Mutating a minibinder against a HicA family toxin

The target is a type II toxin-antitoxin system HicA family toxin from Phreatobacter sp.

Target sequence: MGRAAKLMAAARSGSSLSFRDFEALLAACGFRLRATSGSHRLWKHEGSGVKLSVQSDGKDAKRYQIRQFLAIVDTHDLTLDER

Starting binder: MKKLTSKELKKEFAELLRRIFNAFGGDDRDIEKKLIRIEKYIDELDEEFIRNLFLYLDIFEEAIKRGRADFSDMISDFYDIILDEAEERARRRR

The predicted pose of the binder on its target:
């Protein structure tokens, strides 16, 4: 099981993710960083056009944003880019 | 849930935004102006984009109720997404 798959499993289990790991998971799902505004980082999934704006809570990702990401993955049937 | 038309979907989304704003945004006129601007851009968006905003907003409302988010995050998250999409669509039309 690759690192991205482990991060996805952790996200689905409700575990905390570091913000760095959350952004790595976004990239692995085909999101690319599109813009930054203050502490907010806007990501876009180029295949579907879906966008998600994220920000850290200290070193950790915000839990509700992980849930928003998971809802997008399930709704749009996004897959991991196993790199 | 019953499948909504594009007009019904936009109406339901605007009502959800107002409900959250009324519950947590208070009498802040600057924030209300941002909400009004968001409502203007909603008419430029397609059904798929609005449906995704519903997912974000539903999850966000739950997070606020559980004390895991605040209203300032709503404005930044949704406003940035909506504005970027509206600008992108305007560029494609030129």
């Amino acid at each position: 099981m690759g690192r991205a798959a482990k991060l996805m499993a952790a996200a689905r289990s409700g575990s905390s993710l570091s913000f760095r790991d959350f952004e790595a998971l976004l990239a692995a799902c085909g999101f690319r960083l599109r813009a930054t505004s203050g502490s907010h980082r806007l990501w876009k999934h180029e295949g579907s056009g879906v966008k998600l704006s994220v920000q850290s809570d200290g070193k950790d990702a915000k839990r509700y944003q992980i849930r928003q990401f998971l809802a997008i993955v399930d709704t749009h049937d996004l897959t991991l880019d196993e790199r | 849930m019953k499948k909504l038309t594009s007009k019904e979907l936009k109406k339901e989304f605007a009502e959800l935004l107002r409900r959250i704003f009324n519950a947590f945004g208070g009498d802040d006129r600057d924030i209300e102006k941002k909400l009004i601007r968001i409502e203007k851009y909603i008419d430029e968006l397609d059904e798929e984009f609005i449906r995704n905003l519903f997912l974000y907003l539903d999850i966000f409302e739950e997070a606020i109720k559980r004390g895991r988010a605040d209203f300032s995050d709503m404005i930044s998250d949704f406003y940035d997404i909506i504005l970027d999409e509206a600008e992108e669509r305007a560029r494609r039309r030129r």

Every structure and every effect on binding described here is computed, not measured.

1. The starting binder is our first reference, the design to beat. This mutant changes Tyr56 to Leu in helix 3 and Asp73 to Glu in helix 4. Tyr56 hydrogen-bonds to the target's Lys51 backbone and rests against Leu52, Gln68 and Ile72; Asp73 engages the target's Gln55 and Lys62. Predicted binding falls sharply. The mutant finds no reliable placement, and either mutation could be responsible.

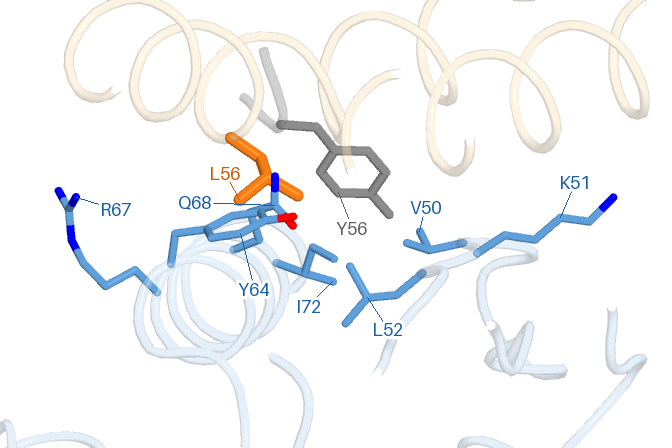
Tyr56 to Leu, overlaid on the reference pose near target Lys51, Leu52, Gln68 and Ile72, with the old side chain gray, the new one orange and target residues blue. Dashes in these pictures mark polar contacts in a single prediction; only those that persist from model to model count as bonds in the text.

2. Next comes Glu48 to Arg in helix 3, where the glutamate only grazes the target's His76. This mutant likely ranks far above the reference as a binder. The arginine hydrogen-bonds to the target's Ser48 backbone, probably helped by its reach and its donor groups, and binder Asp77 and Asp80 gain hydrogen bonds too. It becomes the reference.

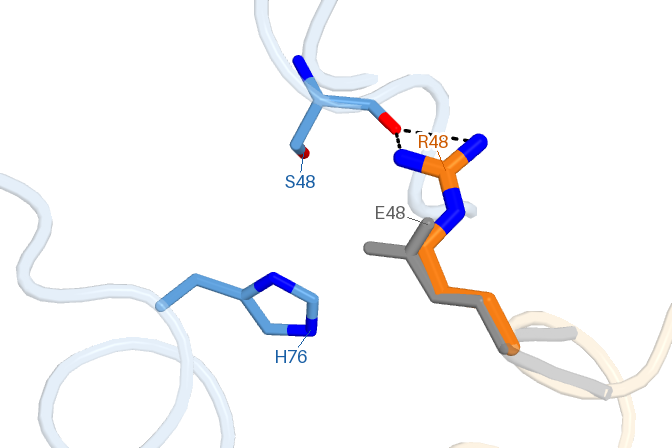
Glu48 to Arg, with target Ser48 and His76.

3. Ala69 to Pro alters a loop residue lying against the target's Tyr64, while Asp80 to Ile replaces a helix 4 residue hydrogen-bonded to the target's His40 and Ser53. Predicted binding improves. Proline keeps the Tyr64 contact, and isoleucine settles against the target's Ser37, His40 and Leu42. A stiffer loop or better nonpolar packing could explain the gain. Both mutations enter the reference.

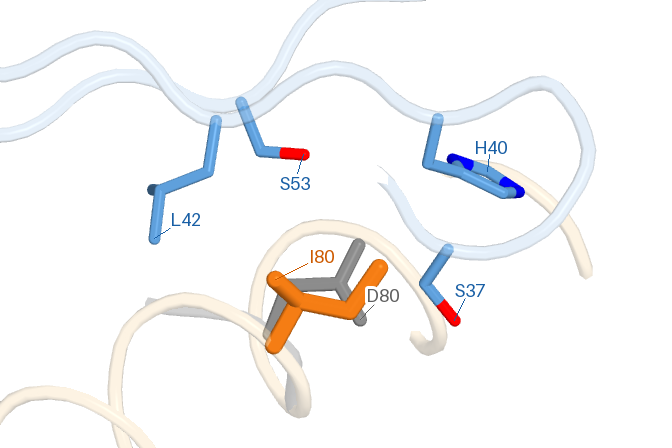
Asp80 to Ile, with target Ser37, His40, Leu42 and Ser53.

4. This mutant combines Ile80 to Arg with Ile81 to Tyr. The two isoleucines cover the target's Ser37, His40, Leu42, Leu52 and Ser53. Modelled with the target, it seems a much weaker binder, with no dependable pose. Larger, more polar side chains may fit poorly against these strands. The reference stays.

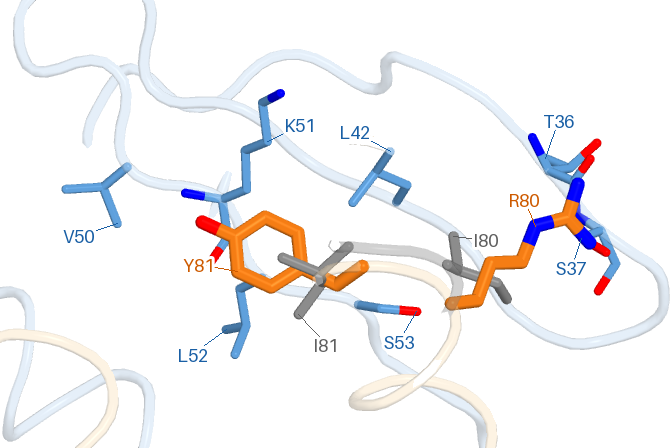
Ile80 to Arg and Ile81 to Tyr, overlaid on the reference pose near target Ser37, Leu42, Leu52 and Ser53.

5. Glu62 to Thr changes the helix 3 partner in a salt bridge with the target's Arg67, and Met74 to Pro changes a helix 4 residue that skims the target's Tyr64. Computed binding drops steeply. Neither new residue keeps a stable contact. Proline, lacking a backbone NH, may distort the helix, but its effect is not isolated.

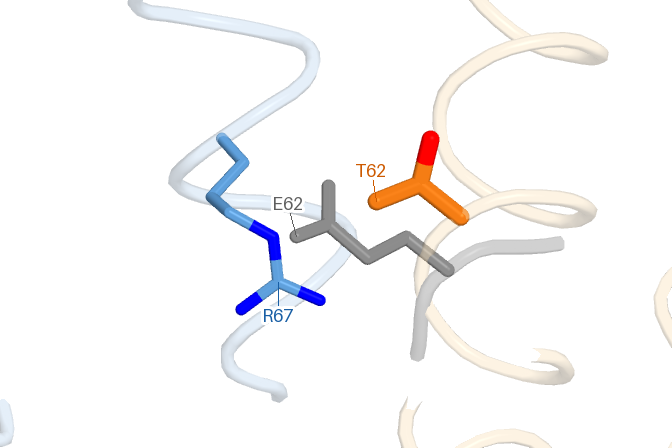
Glu62 to Thr, with target Arg67.

6. Here Tyr56 to Gln accompanies Asp77 to Glu. Tyr56 meets the target's Lys51, Leu52, Gln68 and Ile72, while Asp77, in helix 4, hydrogen-bonds to the target's His40, Ser53 and Gln65. The mutant likely ranks alongside the reference and is not kept. Glutamine retains tyrosine's contacts except Leu52; glutamate keeps all of aspartate's partners and also reaches the target's Val54 and Gln55. Preserved hydrogen bonding may explain the tolerance.

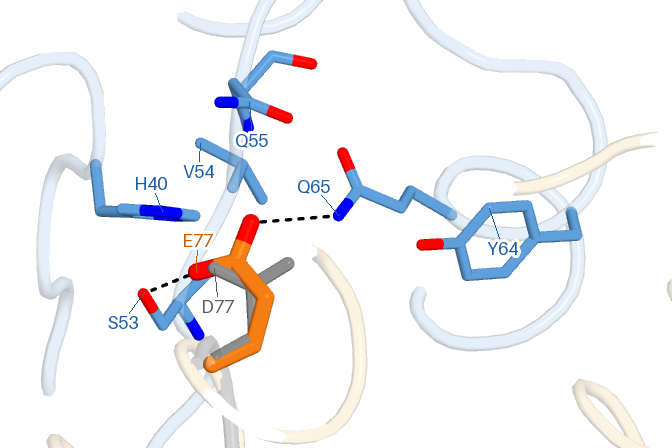
Asp77 to Glu, with target His40, Ser53, Val54, Gln55 and Gln65.

7. Phe49 to Tyr, in helix 3, is paired with Glu88 to Tyr, in helix 4. Phe49 hardly reaches the target's Lys51, whereas Glu88 forms salt bridges with the target's Arg34, Lys44 and Lys51. Predicted binding suffers badly, and no convincing pose emerges. Losing an acid beside this basic cluster is a plausible cause, though position 49 may contribute.

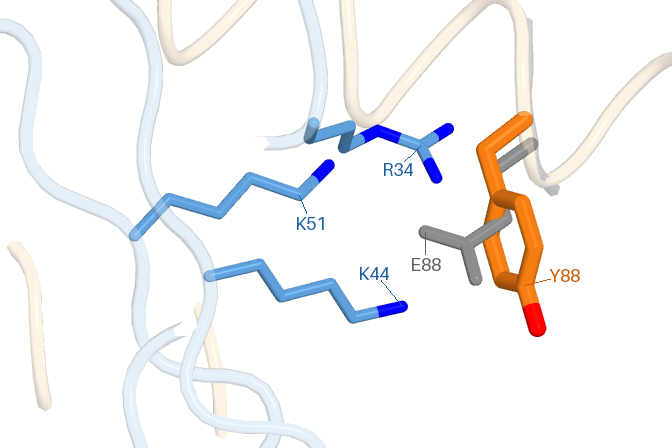
Glu88 to Tyr, with target Arg34, Lys44 and Lys51.

8. Phe49 to Ile again changes the residue at the fringe of the target's Lys51, and Tyr56 to Trp changes the one bonded to that lysine's backbone. The modelled mutant appears to bind far more weakly. Isoleucine has no steady contact; tryptophan still meets the target's Leu52, Gln68 and Ile72 but loses the hydrogen bonds. Its bulk may displace helix 3, or the loss of Phe49 may unsettle it.

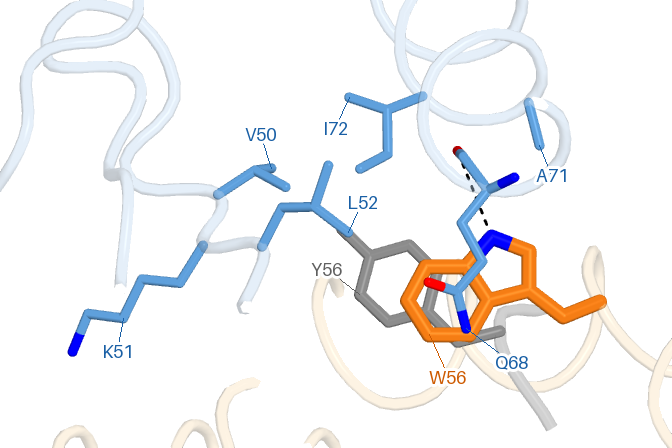
Tyr56 to Trp, with target Lys51, Leu52, Gln68 and Ile72.

9. Phe49 to Leu, at the same peripheral site, comes with Ile59 to Leu, in helix 3 against the target's Tyr64, Arg67 and Gln68. Predicted binding is far below the reference. Leu49 makes no lasting contact, Leu59 misses Tyr64, and binder Tyr56 loses Ile72. Shape may matter at position 59. Phe49 might also support the binder's fold, since all three mutants replacing it fare badly, although each carries another mutation.

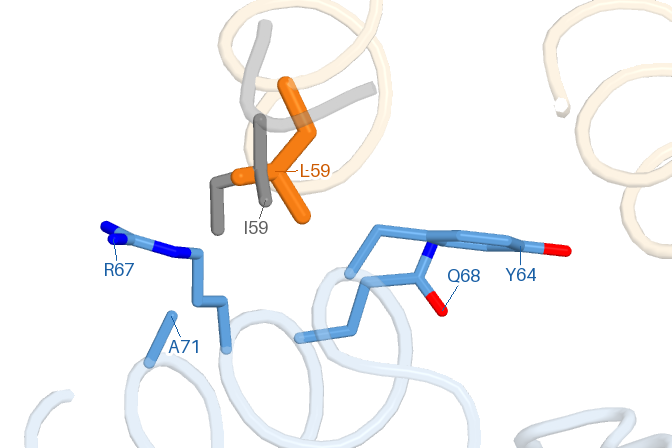
Ile59 to Leu, with target Tyr64, Arg67, Gln68 and Ala71.

10. Asp73 to Glu now appears alone. The aspartate touches the target's Gln55 and forms a salt bridge with its Lys62. The mutant likely ranks far below the reference. Glutamate keeps the bridge and hydrogen-bonds to Gln55, so the contacts do not explain the drop. This mutation might have been enough to sink the first mutant.

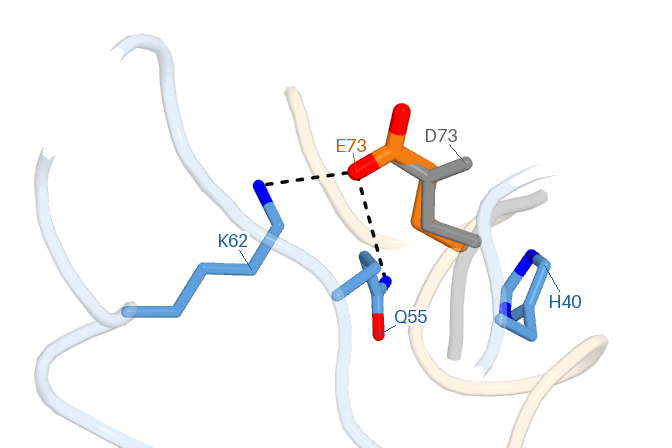
Asp73 to Glu, with target His40, Gln55 and Lys62.

11. Phe60 to Tyr adds a hydroxyl to a helix 3 ring resting on the target's Tyr64. Predicted binding is essentially unaffected, and the reference stays. The new ring packs on the same residue, suggesting that either aromatic serves. Binder Glu62 loses its salt bridge to the target's Arg67 without an evident net cost.

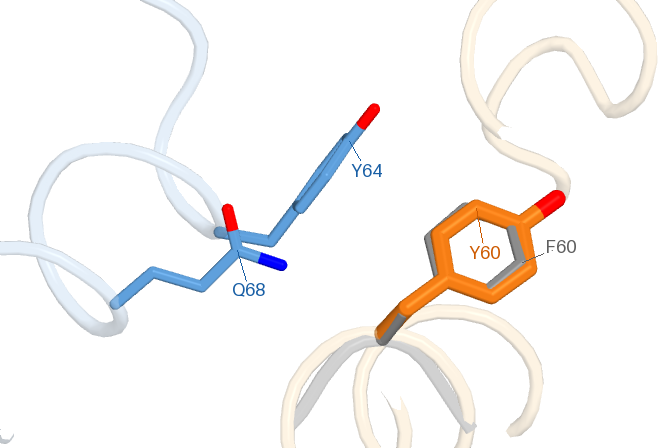
Phe60 to Tyr, with target Tyr64 and Gln68.

12. Glu62 to Phe replaces that partner of the target's Arg67, while Asp77 to Glu lengthens the acid facing the target's His40, Ser53 and Gln65. In the model, this seems a much weaker binder. Phenylalanine only brushes Arg67; glutamate keeps those hydrogen bonds. Since Glu77 was tolerated in mutant 6, suspicion falls on Phe62, though mutant 11 suggests the missing salt bridge is not the whole reason.

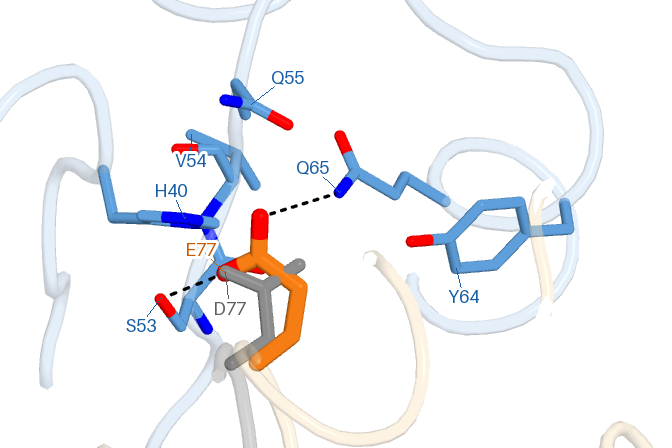
Asp77 to Glu, with target His40, Ser53, Val54 and Gln65.

13. Asp73 to Gly and Asp77 to Thr replace two helix 4 acids, the first paired with the target's Lys62 and the second bonded to its His40, Ser53 and Gln65. Computed binding goes down. Glycine barely reaches the target, and threonine merely packs against Ser53. The lost polar contacts probably account for the decline, perhaps with some loosening of the helix by glycine.

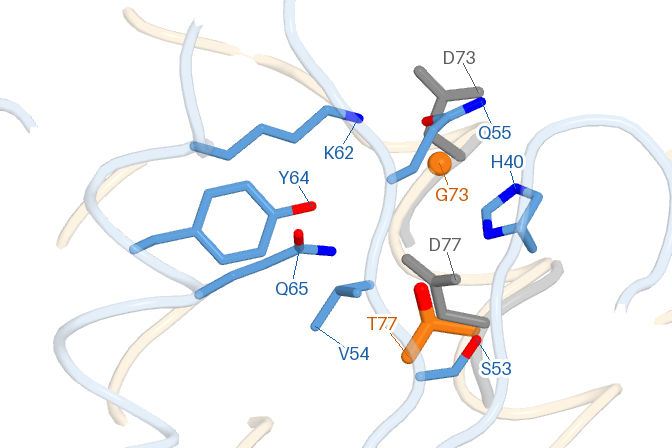
Asp73 to Gly and Asp77 to Thr, with target His40, Ser53, Lys62 and Gln65.

14. Tyr56 to Asp shortens the side chain spanning the target's Lys51, Leu52, Gln68 and Ile72. Arg68 to Glu reverses the charge of a binder loop residue with no regular target contact. The mutant likely ranks below the reference. Glu68 gains a salt bridge to the target's Arg67 as binder Glu62 loses its own, and Asp56 retains only Gln68. A short, charged side chain probably suits this partly nonpolar patch poorly.

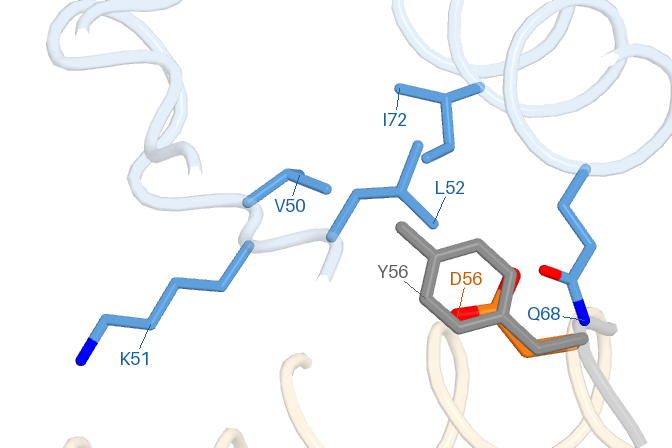
Tyr56 to Asp, with target Lys51, Leu52, Gln68 and Ile72.

15. Ile59 to Trp and Phe60 to Asp alter neighbors that both lie against the target's Tyr64, with Ile59 also meeting its Arg67 and Gln68. Predicted binding suffers greatly. Neither replacement holds a contact. Extra bulk beside a new charge probably disrupts this nonpolar packing, though the two effects cannot be separated.

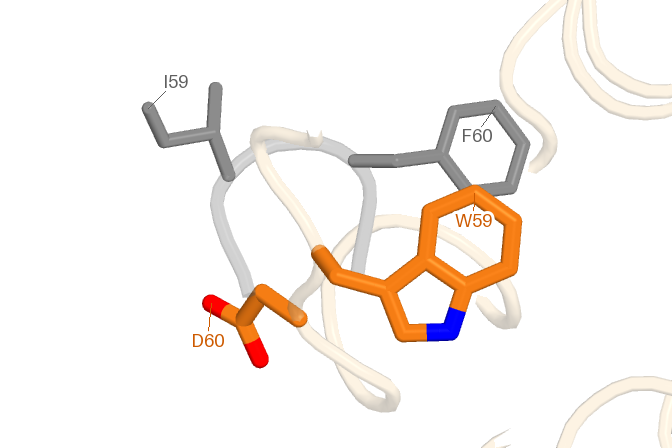
Ile59 to Trp and Phe60 to Asp, with the old binder overlaid on the new pose and no target residue near enough to draw.

16. Arg48 to His changes a residue that, in the current reference, hydrogen-bonds to the target's His76. Asp77 to Leu changes the partner of the target's His40, Ser53 and Gln65. The modelled mutant looks far weaker as a binder. Histidine makes no consistent contact, and leucine only leans on Ser53. Losing hydrogen bonds from both helices is the likely reason.

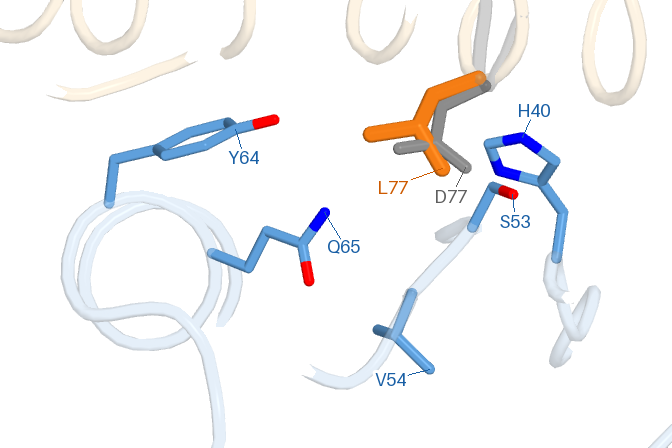
Asp77 to Leu, with target His40, Ser53 and Gln65.

17. Tyr56 to Phe removes the hydroxyl bonded to the target's Lys51 backbone, and Pro69 to Tyr enlarges the loop residue on the target's Tyr64. Predicted binding is about level, so the reference stays. Phenylalanine keeps the packing, while Tyr69 still meets Tyr64 and adds the target's Lys62 and a hydrogen bond to its Arg63 backbone. The hydroxyl at 56 may be dispensable, or the loop's gains may offset its loss.

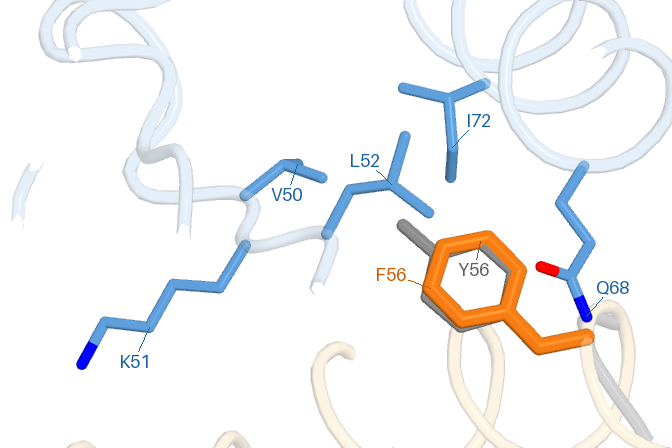
Tyr56 to Phe, with target Lys51, Leu52, Gln68 and Ile72.

18. Ile31 to Asp changes a helix 2 residue with no stable target contact, and Glu85 to Asp shortens a helix 4 acid paired with the target's Lys51. The mutant likely ranks above the reference. Asp31 stays off the interface and Asp85 scarcely reaches Lys51, so the contacts offer no explanation. Added negative charge might favor this basic target surface. Both mutations are carried forward.

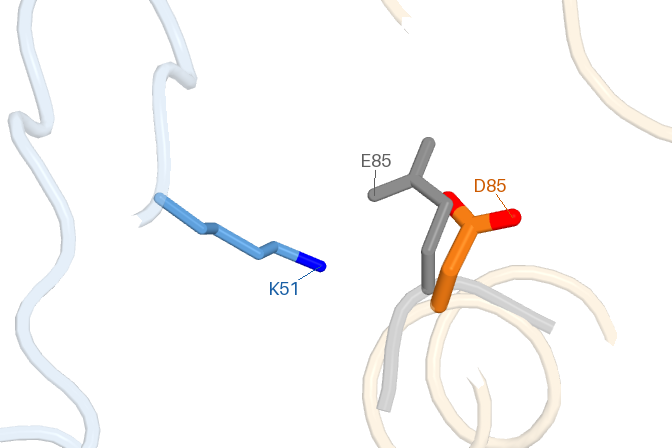
Glu85 to Asp, with target Lys51.

19. Ser76 to Thr modifies a helix 4 residue touching the target's His40, while Asp77 to Tyr replaces the acid bonded to the target's His40, Ser53 and Gln65. Predicted binding suffers. Threonine keeps its contact; tyrosine packs on Ser53 and hydrogen-bonds to the target's Gln68, but gives up the aspartate's bonds. That exchange is probably unfavorable, and the reference stands.

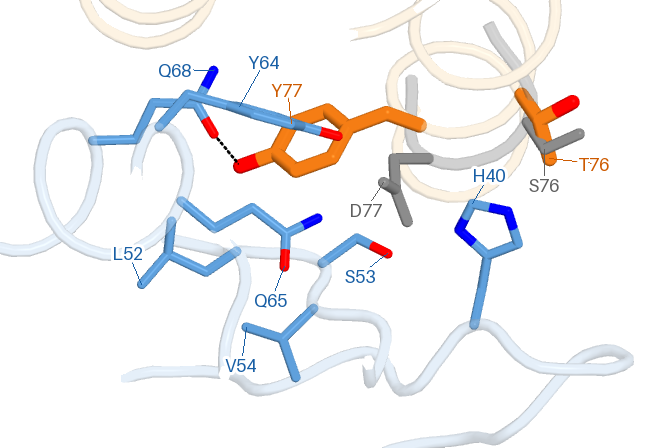
Ser76 to Thr and Asp77 to Tyr, with target His40, Ser53, Gln65 and Gln68.

The best design is mutant 18, predicted to bind far better than the start. It carries Ile31 to Asp, Glu48 to Arg, Ala69 to Pro, Asp80 to Ile and Glu85 to Asp.

Final binder: MKKLTSKELKKEFAELLRRIFNAFGGDDRDDEKKLIRIEKYIDELDERFIRNLFLYLDIFEEAIKRGRPDFSDMISDFYIIILDDAEERARRRR

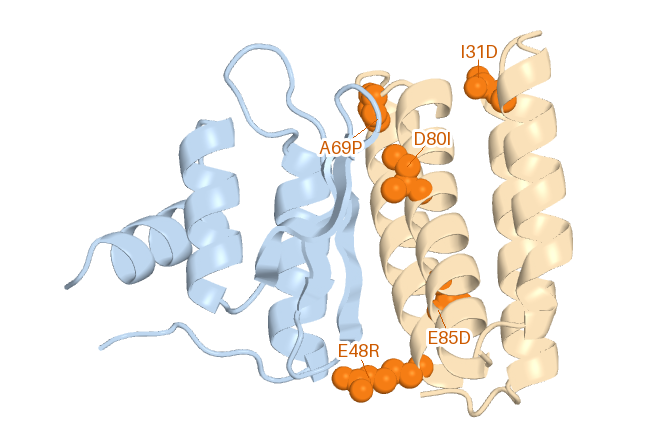
The final complex, with the target pale blue, the binder pale orange and the side chains that differ from the start as orange spheres.

Against this target, the predictions favor a binder whose helix 3 packs along the target's Tyr64, Gln68 and Ile72. That means isoleucine at 59, phenylalanine or tyrosine at 60, and tyrosine at 56, where phenylalanine and glutamine also hold up in double mutants. Arginine at 48, near the target's Ser48 and His76, gives the clearest predicted gain. Proline at 69 seats the loop against Tyr64.

On helix 4, they favor acids around a nonpolar center. Asp73 faces the target's Lys62, an aspartate or glutamate at 77 bonds to its His40, Ser53 and Gln65, and Asp84 and Glu88 meet the basic cluster of Arg34, Lys44 and Lys51. Between these acids, isoleucines at 80 and 81 cover the target's strands.

The mutation most clearly to avoid is Asp73 to Glu. Evidence from double mutants also argues against uncharged residues at 77 or 88, bulky polar ones at 80 and 81, tryptophan or aspartate at 56, proline within helix 4, and replacing Phe49, Ile59 or Glu62.